Scientist: Which surface of the target does this antibody Fv cover?

Colleague: A mostly helical patch of human nucleolar MIF4G domain-containing protein 1, or NOM1, with some adjoining loops. Every structure and every effect on binding we discuss is predicted by computation rather than measured.

Scientist: The target sequence is: KKHVKGLLNRLSEPNMASISGQLEELYMAHSRKDMNDTLTSALMGACVTASAMPSRLMMEHVLLVSILHHTVGIEVGAHFLEAVVRKFDAIYKYGSEGKECDNLFTVIAHLYNFHVVQSLLIFDILKKLIGTFTEKDIELILLMLKNVGFSLRKDDALSLKELITEAQTKASGAGSEFQDQTRIRFMLETMLALKNND

The starting binder is: VH: QVQLVQSGAEVKKPGSSVKVSCKASGGNFDLHAMHWVRQAPGQGLEWIGKIIPIFERANYNQKFKGRATITADKSTSTAYMELSSLRSEDTAVYYCARDQEYGSTFDIWGQGTLVTVSS VL: QIQLTQSPSSLSASVGDRVTITCSASQSIHYMYWYQQKPGKAPKAWIQTASSLESGVPSRFSGSGSGTDYTLTISSLQPEDFATYYCQQYLREPLTFGGGTKVEIK

Structure prediction before any mutation:
């Protein structure tokens, strides 16, 4: 664990190949379960913090997962994704004043952008948030769209159109319940811009 | 190590409903999509829909919307598929299948449940 | 929805033969998935992401293709390979399968 944590602490784009190669060697020398548990724990500790993680640093950590996912095996990305989603669900349901929820959501966005997960998962998450439609949900929808909106349109424009229709319907029914209608309008404007390639 | 065990075969009359269960042992039931796929005798595979239990949201093939209901009970690690207004063409083997750990293939399938719809 | 057209629908072959099964999608997709099904059994995951063999799948199987056109090839058919093979797309719901290719003993 200390060795894996040390490698992650040194991680950067210029040394990515060296760090990933050393982790691949550790995977050959130890059980897959022990390595997946250790790597996931270290990555969660690095990425899931109360403070906002710098965007480039988070992206580099998720890129490492994507490399190992494709070179070592799909269970690397799957194990990490399971931990991320379970932690996100716990934090989302029970609340947190820190940035842990936003950081976890951004990790999911990067996993999609780096081809560890497919667009259907992203749409499932967004539909869940639209269904509950709280002020926090709107902010998470905006965060996801900021990170993956164009990729979602490229991958499945029809599903994006359906999502927008569902959001418009929900916004119409919820108008008087929200203190700040500005964020709802901004969400809808952002979605329409993505639909229209703006 | 994950296994999916489905409820037993059923014979139903047209117009009735059937509810098939699929119990998972092992694994992370909450985090994986559970899919339902059917196969009519001598025919190919047809996707009915899915549920991801942690999101508590089911998605359906439009062909079955209004007739199919997919649910999950996280406390028992059991998924259910209910099909109403049964017709003779609904005679098929119904499978539950788990999405591999982030949307790859259906890596684990139940043994199948034969539902026969006849007068 | 995305339609998958498998060909041939059935074929007869002898042990040792090279067998090629094709699957054509009605639009470009990112990955093709393949399943093997024996009579009376549930399908088994066989090839993921167009070319990656599932655990336990013999190396005589291979998958290739991109865009709309994909193939599954068995380089030297063995007695245990007689089954029906299905392709599947996972780009867009509803998820769809090809019609199947039944591989039979000649």
């Amino acid at each position: 664990k200390k060795h894996v944590k040390g490698l992650l602490n040194r991680l950067s784009e210029p040394n990515m190949a060296s760090i990933s190669g050393q982790l691949e060697e550790l995977y050959m020398a130890h059980s897959r379960k022990d390595m997946n548990d250790t790597l996931t724990s270290a990555l969660m500790g690095a990425c899931v913090t109360a403070s906002a993680m710098p965007s480039r640093l988070m992206m580099e950590h998720v890129l490492l997962v994507s490399i190992l996912h494709h070179t070592v095996g799909i269970e690397v990305g799957a194990h990490f994704l399971e931990a991320v989603v379970r932690k996100f669900d716990a934090i989302y349901k029970y609340g947190s004043e820190g940035k842990e929820c936003d950081n976890l959501f951004t990790v999911i966005a990067h996993l999609y952008n780096f081809h560890v997960v497919q667009s259907l998962l992203i749409f499932d998450i967004l539909k869940k948030l639209i269904g509950t439609f709280t002020e926090k949900d709107i902010e998470l929808i905006l965060l996801m769209l900021k990170n993956v909106g164009f990729s979602l349109r490229k991958d499945d424009a029809l599903s994006l159109k359906e999502l927008i229709t569902e959001a418009q319907t929900k916004a119409s029914g919820a108008g008087s319940e929200f203190q700040d209608q500005t964020r709802i309008r901004f969400m809808l404007e952002t979605m329409l811009a993505l639909k229209n390639n703006d | 190590q994950v296994q999916l065990v489905q409820s037993g075969a059923e014979v139903k009359k047209p117009g009735s409903s059937v509810k098939v269960s699929c119990k998972a042992s092992g694994g992370n039931f909450d985090l994986h999509a559970m899919h339902w796929v059917r196969q009519a005798p001598g025919q190919g595979l047809e996707w009915i829909g899915k549920i991801i239990p942690i999101f508590e949201r089911a998605n359906y093939n439009q062909k079955f919307k209004g007739r199919a209901t997919i649910t999950a009970d996280k406390s028992t690690s059991t998924a259910y598929m209910e099909l109403s207004s049964l017709r003779s063409e609904d005679t098929a083997v119904y499978y539950c299948a788990r999405d591999q750990e982030y949307g790859s293939t259906f890596d684990i399938w139940g043994q199948g449940t034969l539902v026969t719809v006849s007068s | 929805q995305i339609q998958l057209t498998q060909s041939p629908s059935s074929l007869s072959a002898s042990v040792g033969d090279r067998v090629t099964i094709t699957c054509s999608a009605s639009q470009s997709i990112h990955y093709m998935y393949w399943y093997q099904q024996k009579p009376g059994k549930a399908p088994k995951a066989w090839i993921q992401t167009a070319s990656s063999l599932e655990s336990g799948v013999p190396s005589r199987f291979s998958g290739s293709g991109s865009g709309t056109d994909y193939t599954l090839t068995i380089s030297s058919l063995q007695p245990e390979d007689f089954a029906t093979y299905y392709c599947q797309q996972y780009l867009r719901e509803p998820l769809t399968f090809g019609g199947g290719t039944k591989v039979e003993i000649k």

HC and LC mark the binder's heavy and light chains, each numbered sequentially rather than by an antibody convention. What happens in the first trial, HC Leu31 to Trp?

Colleague: It is expected to reduce affinity relative to the parent sequence, meaning the best design so far. This position lies in CDR-H1. Neither version docks reliably, so contacts cannot explain the result.

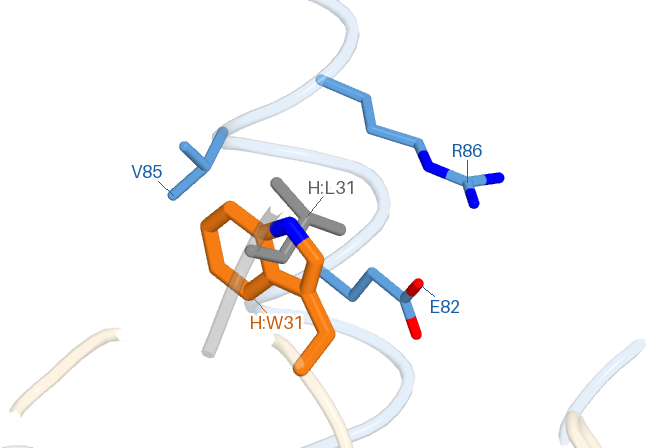
HC Leu31 to Trp, with the old side chain gray, the new one orange, and target Glu82, Val85 and Arg86 blue. Throughout, dashed lines are the polar contacts of just the one model drawn; the text goes by what most predictions agree on, which may be fewer bonds.

Scientist: And next door, HC His32 to Asp?

Colleague: That replacement is predicted to destabilize the complex. It adds a negative charge to CDR-H1, but with no dependable pose before or after, the cause stays open.

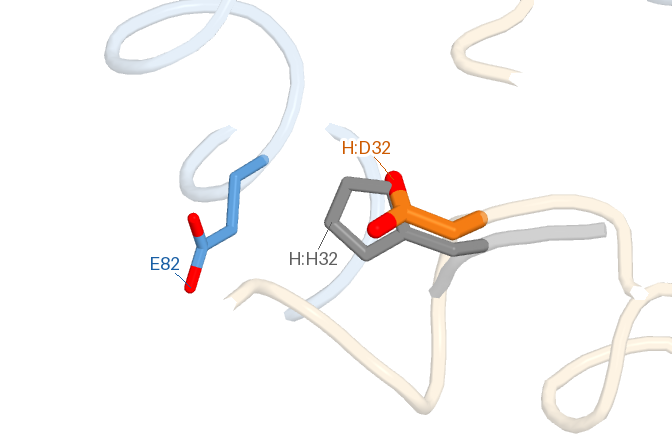
HC His32 to Asp, shown with target Glu82.

Scientist: What about HC Leu31 to Tyr?

Colleague: It too is expected to reduce affinity, and the binder's placement remains uncertain. Both aromatics fare worse than leucine, which may mean that bulk is unwelcome here.

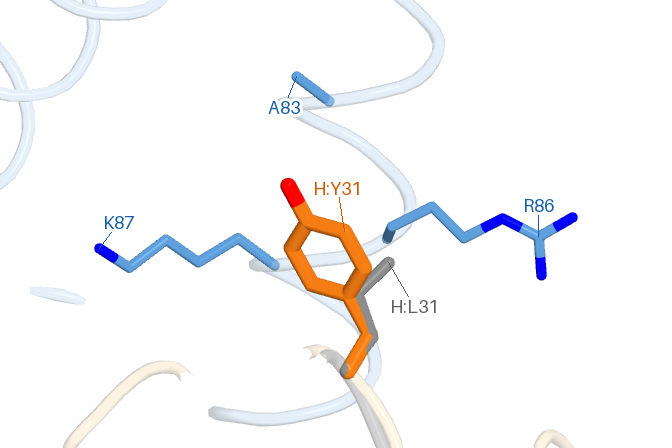
HC Leu31 to Tyr, with the old binder laid onto the new pose and target Ala83, Arg86 and Lys87 drawn.

Scientist: And HC Leu31 to Val?

Colleague: This is predicted to stabilize the complex greatly, and it joins the parent sequence. The binder now takes a well-defined pose, with its Val31 against target Glu82, Val85 and Arg86. A short, branched, nonpolar side chain plausibly fits against the target's valine and the carbon stems of its charged neighbours, where larger ones would crowd the helix.

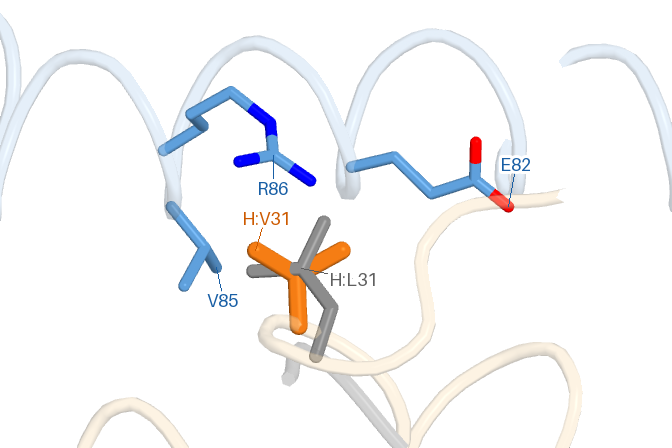
HC Leu31 to Val, shown with target Glu82, Val85 and Arg86.

Scientist: From there, what does HC Val31 to Glu do?

Colleague: It is expected to reduce affinity sharply, so valine stays. The pose that held valine against the helix gives way to an uncertain one. Glutamate is longer and charged, so it may both fit poorly and repel target Glu82.

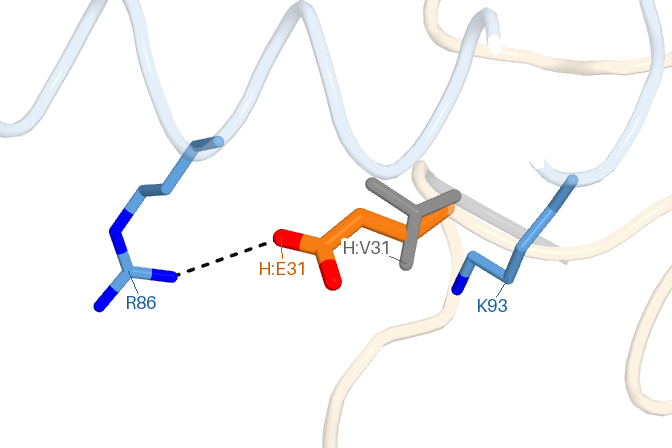
HC Val31 to Glu, with the old binder laid onto the new pose and target Arg86 and Lys93 drawn.

Scientist: How does HC Glu101 to Leu fare, in CDR-H3?

Colleague: It is expected to enhance affinity by a large margin and is carried forward. Glutamate touches only target Ala78, whereas leucine also reaches target His69 and Ile74. This largely nonpolar patch probably suits a hydrocarbon better than a carboxylate, which is costly to take out of water.

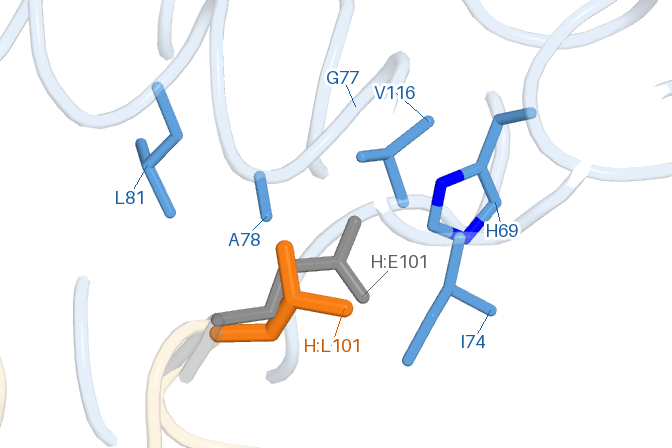
HC Glu101 to Leu, shown with target His69, Ile74, Gly77, Ala78, Leu81 and Val116.

Scientist: What about LC Tyr90 to Phe, in CDR-L3?

Colleague: Predicted affinity is about the same, so tyrosine is kept. Tyrosine rests against target Leu120, while phenylalanine only grazes that residue and Gln118. Elsewhere, HC Gln100 gains a hydrogen bond to target Glu82, while HC Leu101 loses target His69 and LC Arg92 loses target Leu158. The hydroxyl seems dispensable.

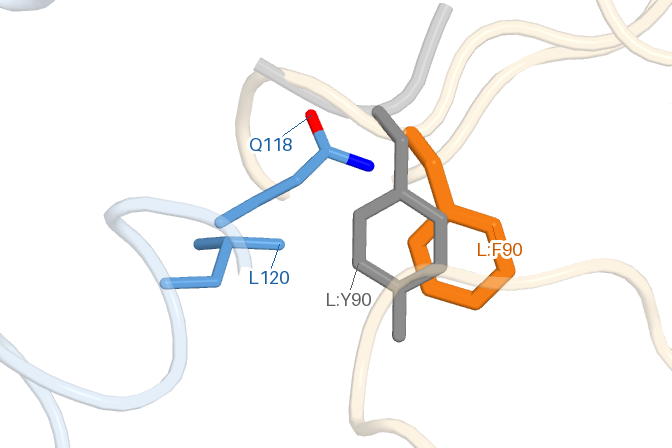
LC Tyr90 to Phe, shown with target Gln118 and Leu120.

Scientist: And HC Lys50 to Gln, in CDR-H2?

Colleague: That is predicted to destabilize the complex severely. Lysine forms a salt bridge with target Asp124, and with neutral glutamine no reliable pose emerges. The link to that aspartate probably helps anchor the binder.

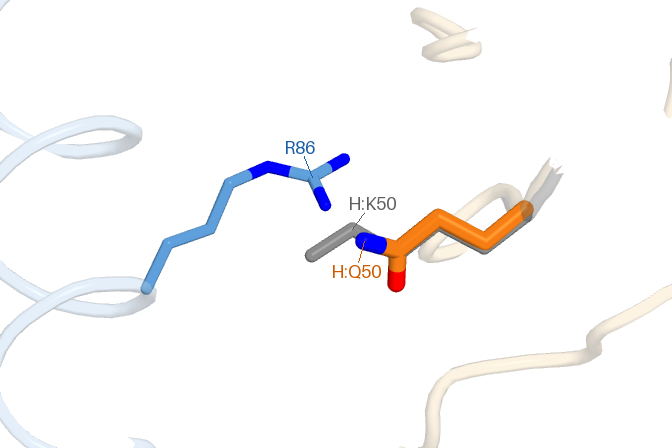
HC Lys50 to Gln, with the old binder laid onto the new pose and target Arg86 drawn.

Scientist: How does HC Lys50 to His compare?

Colleague: It leaves predicted stability essentially unchanged, and the parent sequence stands. Histidine trades the salt bridge for a hydrogen bond to target Asp124 and leans on target Leu120. HC Ile52 and Phe55 gain packing nearby, while HC Leu101 loses target His69 and Ile74. A salt bridge is apparently not essential if the aspartate still has a partner and packing compensates.

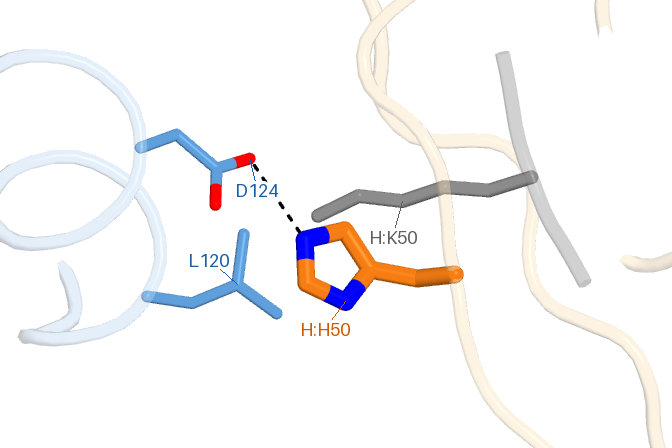
HC Lys50 to His, shown with target Leu120 and Asp124.

Scientist: And HC Lys50 to Arg?

Colleague: This replacement is expected to enhance affinity, and it enters the parent sequence. Arginine keeps the salt bridge to target Asp124 and adds packing against target Leu120, a combination that may explain the gain. Other contacts shift too: LC His30 and Tyr31 now meet target His115, while HC Asn59 loses its hydrogen bond to target Asp124 and LC Arg92 its salt bridge to target Asp156.

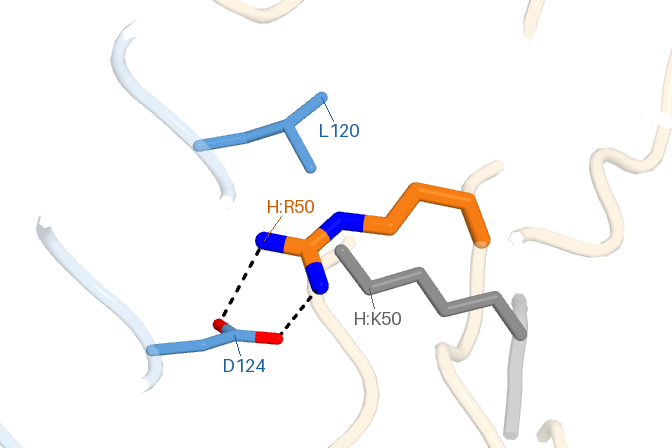
HC Lys50 to Arg, shown with target Leu120 and Asp124.

Scientist: What comes of HC Gln100 to Arg, in CDR-H3?

Colleague: No real change in affinity is expected, so glutamine remains. Both residues touch target Ala78, and arginine adds a salt bridge to target Glu82. However, HC Ile54 and Phe55 lose contact with target Val85, which may cancel any benefit of the new charge pair.

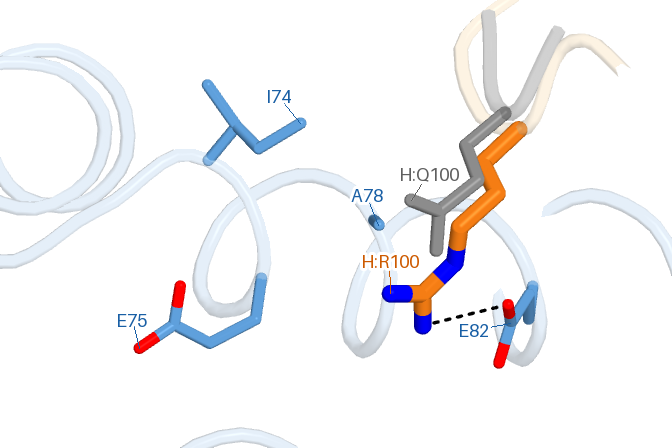
HC Gln100 to Arg, shown with target Ile74, Glu75, Ala78 and Glu82.

Scientist: And the trial of HC Gln100 to His?

Colleague: The complex is predicted to be about as stable as before, and the replacement is not kept. Histidine sits against target Ala78 just as glutamine does, with some packing gained and lost elsewhere. This position seems to tolerate different polar side chains.

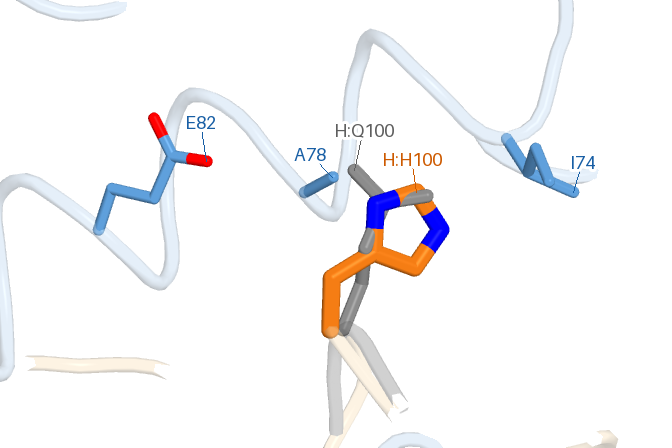
HC Gln100 to His, shown with target Ile74, Ala78 and Glu82.

Scientist: What about LC Arg92 to Tyr, in CDR-L3?

Colleague: It is expected to reduce affinity, so arginine stays. Both lie against target Asp156, but only arginine hydrogen-bonds to the backbone of target Asp155. This acidic loop likely prefers a flexible, positive donor, although packing lost by HC Ile54 and Phe55 may also contribute.

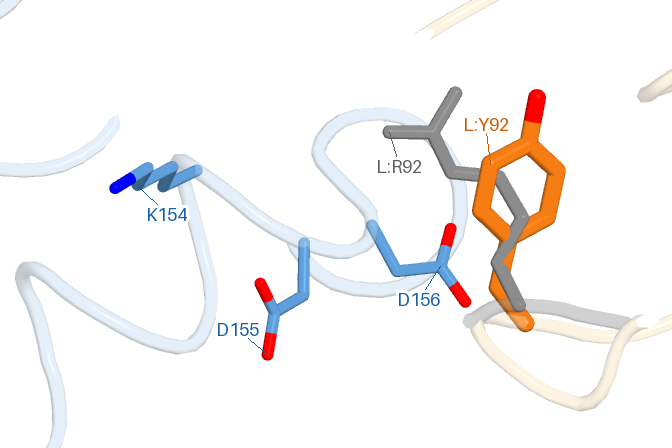
LC Arg92 to Tyr, shown with target Lys154, Asp155 and Asp156.

Scientist: And HC Ile52 to Asn, in CDR-H2?

Colleague: That is predicted to destabilize the complex, and isoleucine is retained. Isoleucine nestles against target Leu120, whereas polar asparagine finds no lasting contact, presumably because it matches that hydrophobic side chain poorly. Farther away, HC Asn28 loses its hydrogen bond to target Glu82, and HC Asp30 its salt bridge to target Arg86.

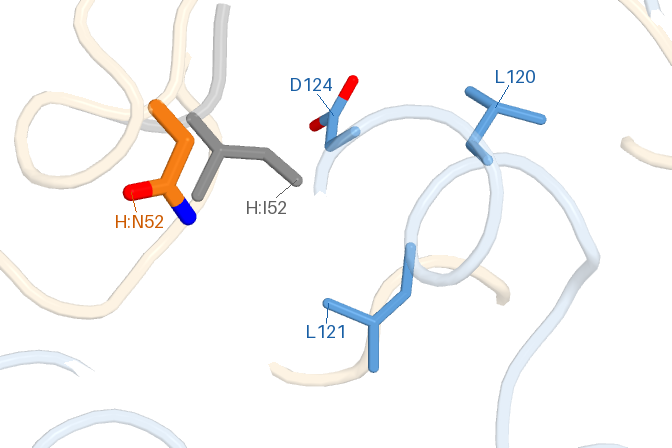
HC Ile52 to Asn, shown with target Leu120, Leu121 and Asp124.

Scientist: Which design ranks highest overall?

Colleague: The one combining HC Leu31 to Val, HC Glu101 to Leu and HC Lys50 to Arg. Together they are expected to enhance affinity greatly over the start, and the interface is modelled with confidence.

Its sequence is: VH: QVQLVQSGAEVKKPGSSVKVSCKASGGNFDVHAMHWVRQAPGQGLEWIGRIIPIFERANYNQKFKGRATITADKSTSTAYMELSSLRSEDTAVYYCARDQLYGSTFDIWGQGTLVTVSS VL: QIQLTQSPSSLSASVGDRVTITCSASQSIHYMYWYQQKPGKAPKAWIQTASSLESGVPSRFSGSGSGTDYTLTISSLQPEDFATYYCQQYLREPLTFGGGTKVEIK

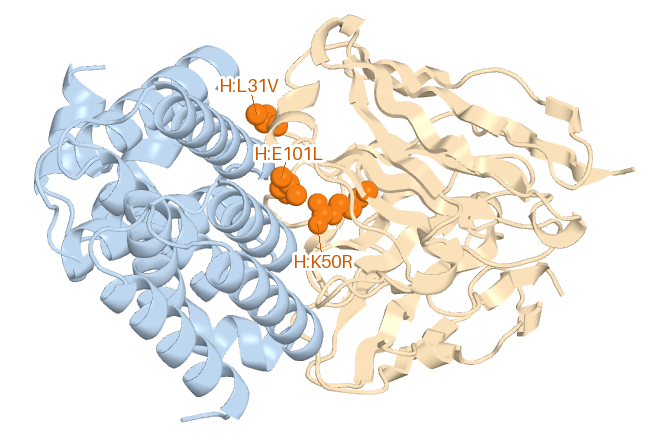
The whole final complex, with the target pale blue, the binder pale orange, and side chains that differ from the start as orange spheres.

Scientist: So what does this target want from a binder?

Colleague: The predictions favor a small nonpolar residue at HC 31, against target Glu82, Val85 and Arg86. They favor arginine at HC 50 to engage target Asp124 and Leu120, a hydrophobic residue at HC 52 beside that leucine, and arginine at LC 92 by the acidic loop. At HC 101 they prefer leucine to glutamate, though its packing varies between models, so removing the charge may be part of the benefit.

In the final model, HC Phe55 and Tyr102 also pack broadly against the target's helices, but no trial tests them. HC 100 and LC 90 tolerate the replacements tried. The predictions argue against aromatics at HC 31, acids at HC 31 or 32, glutamine at HC 50, asparagine at HC 52 and tyrosine at LC 92.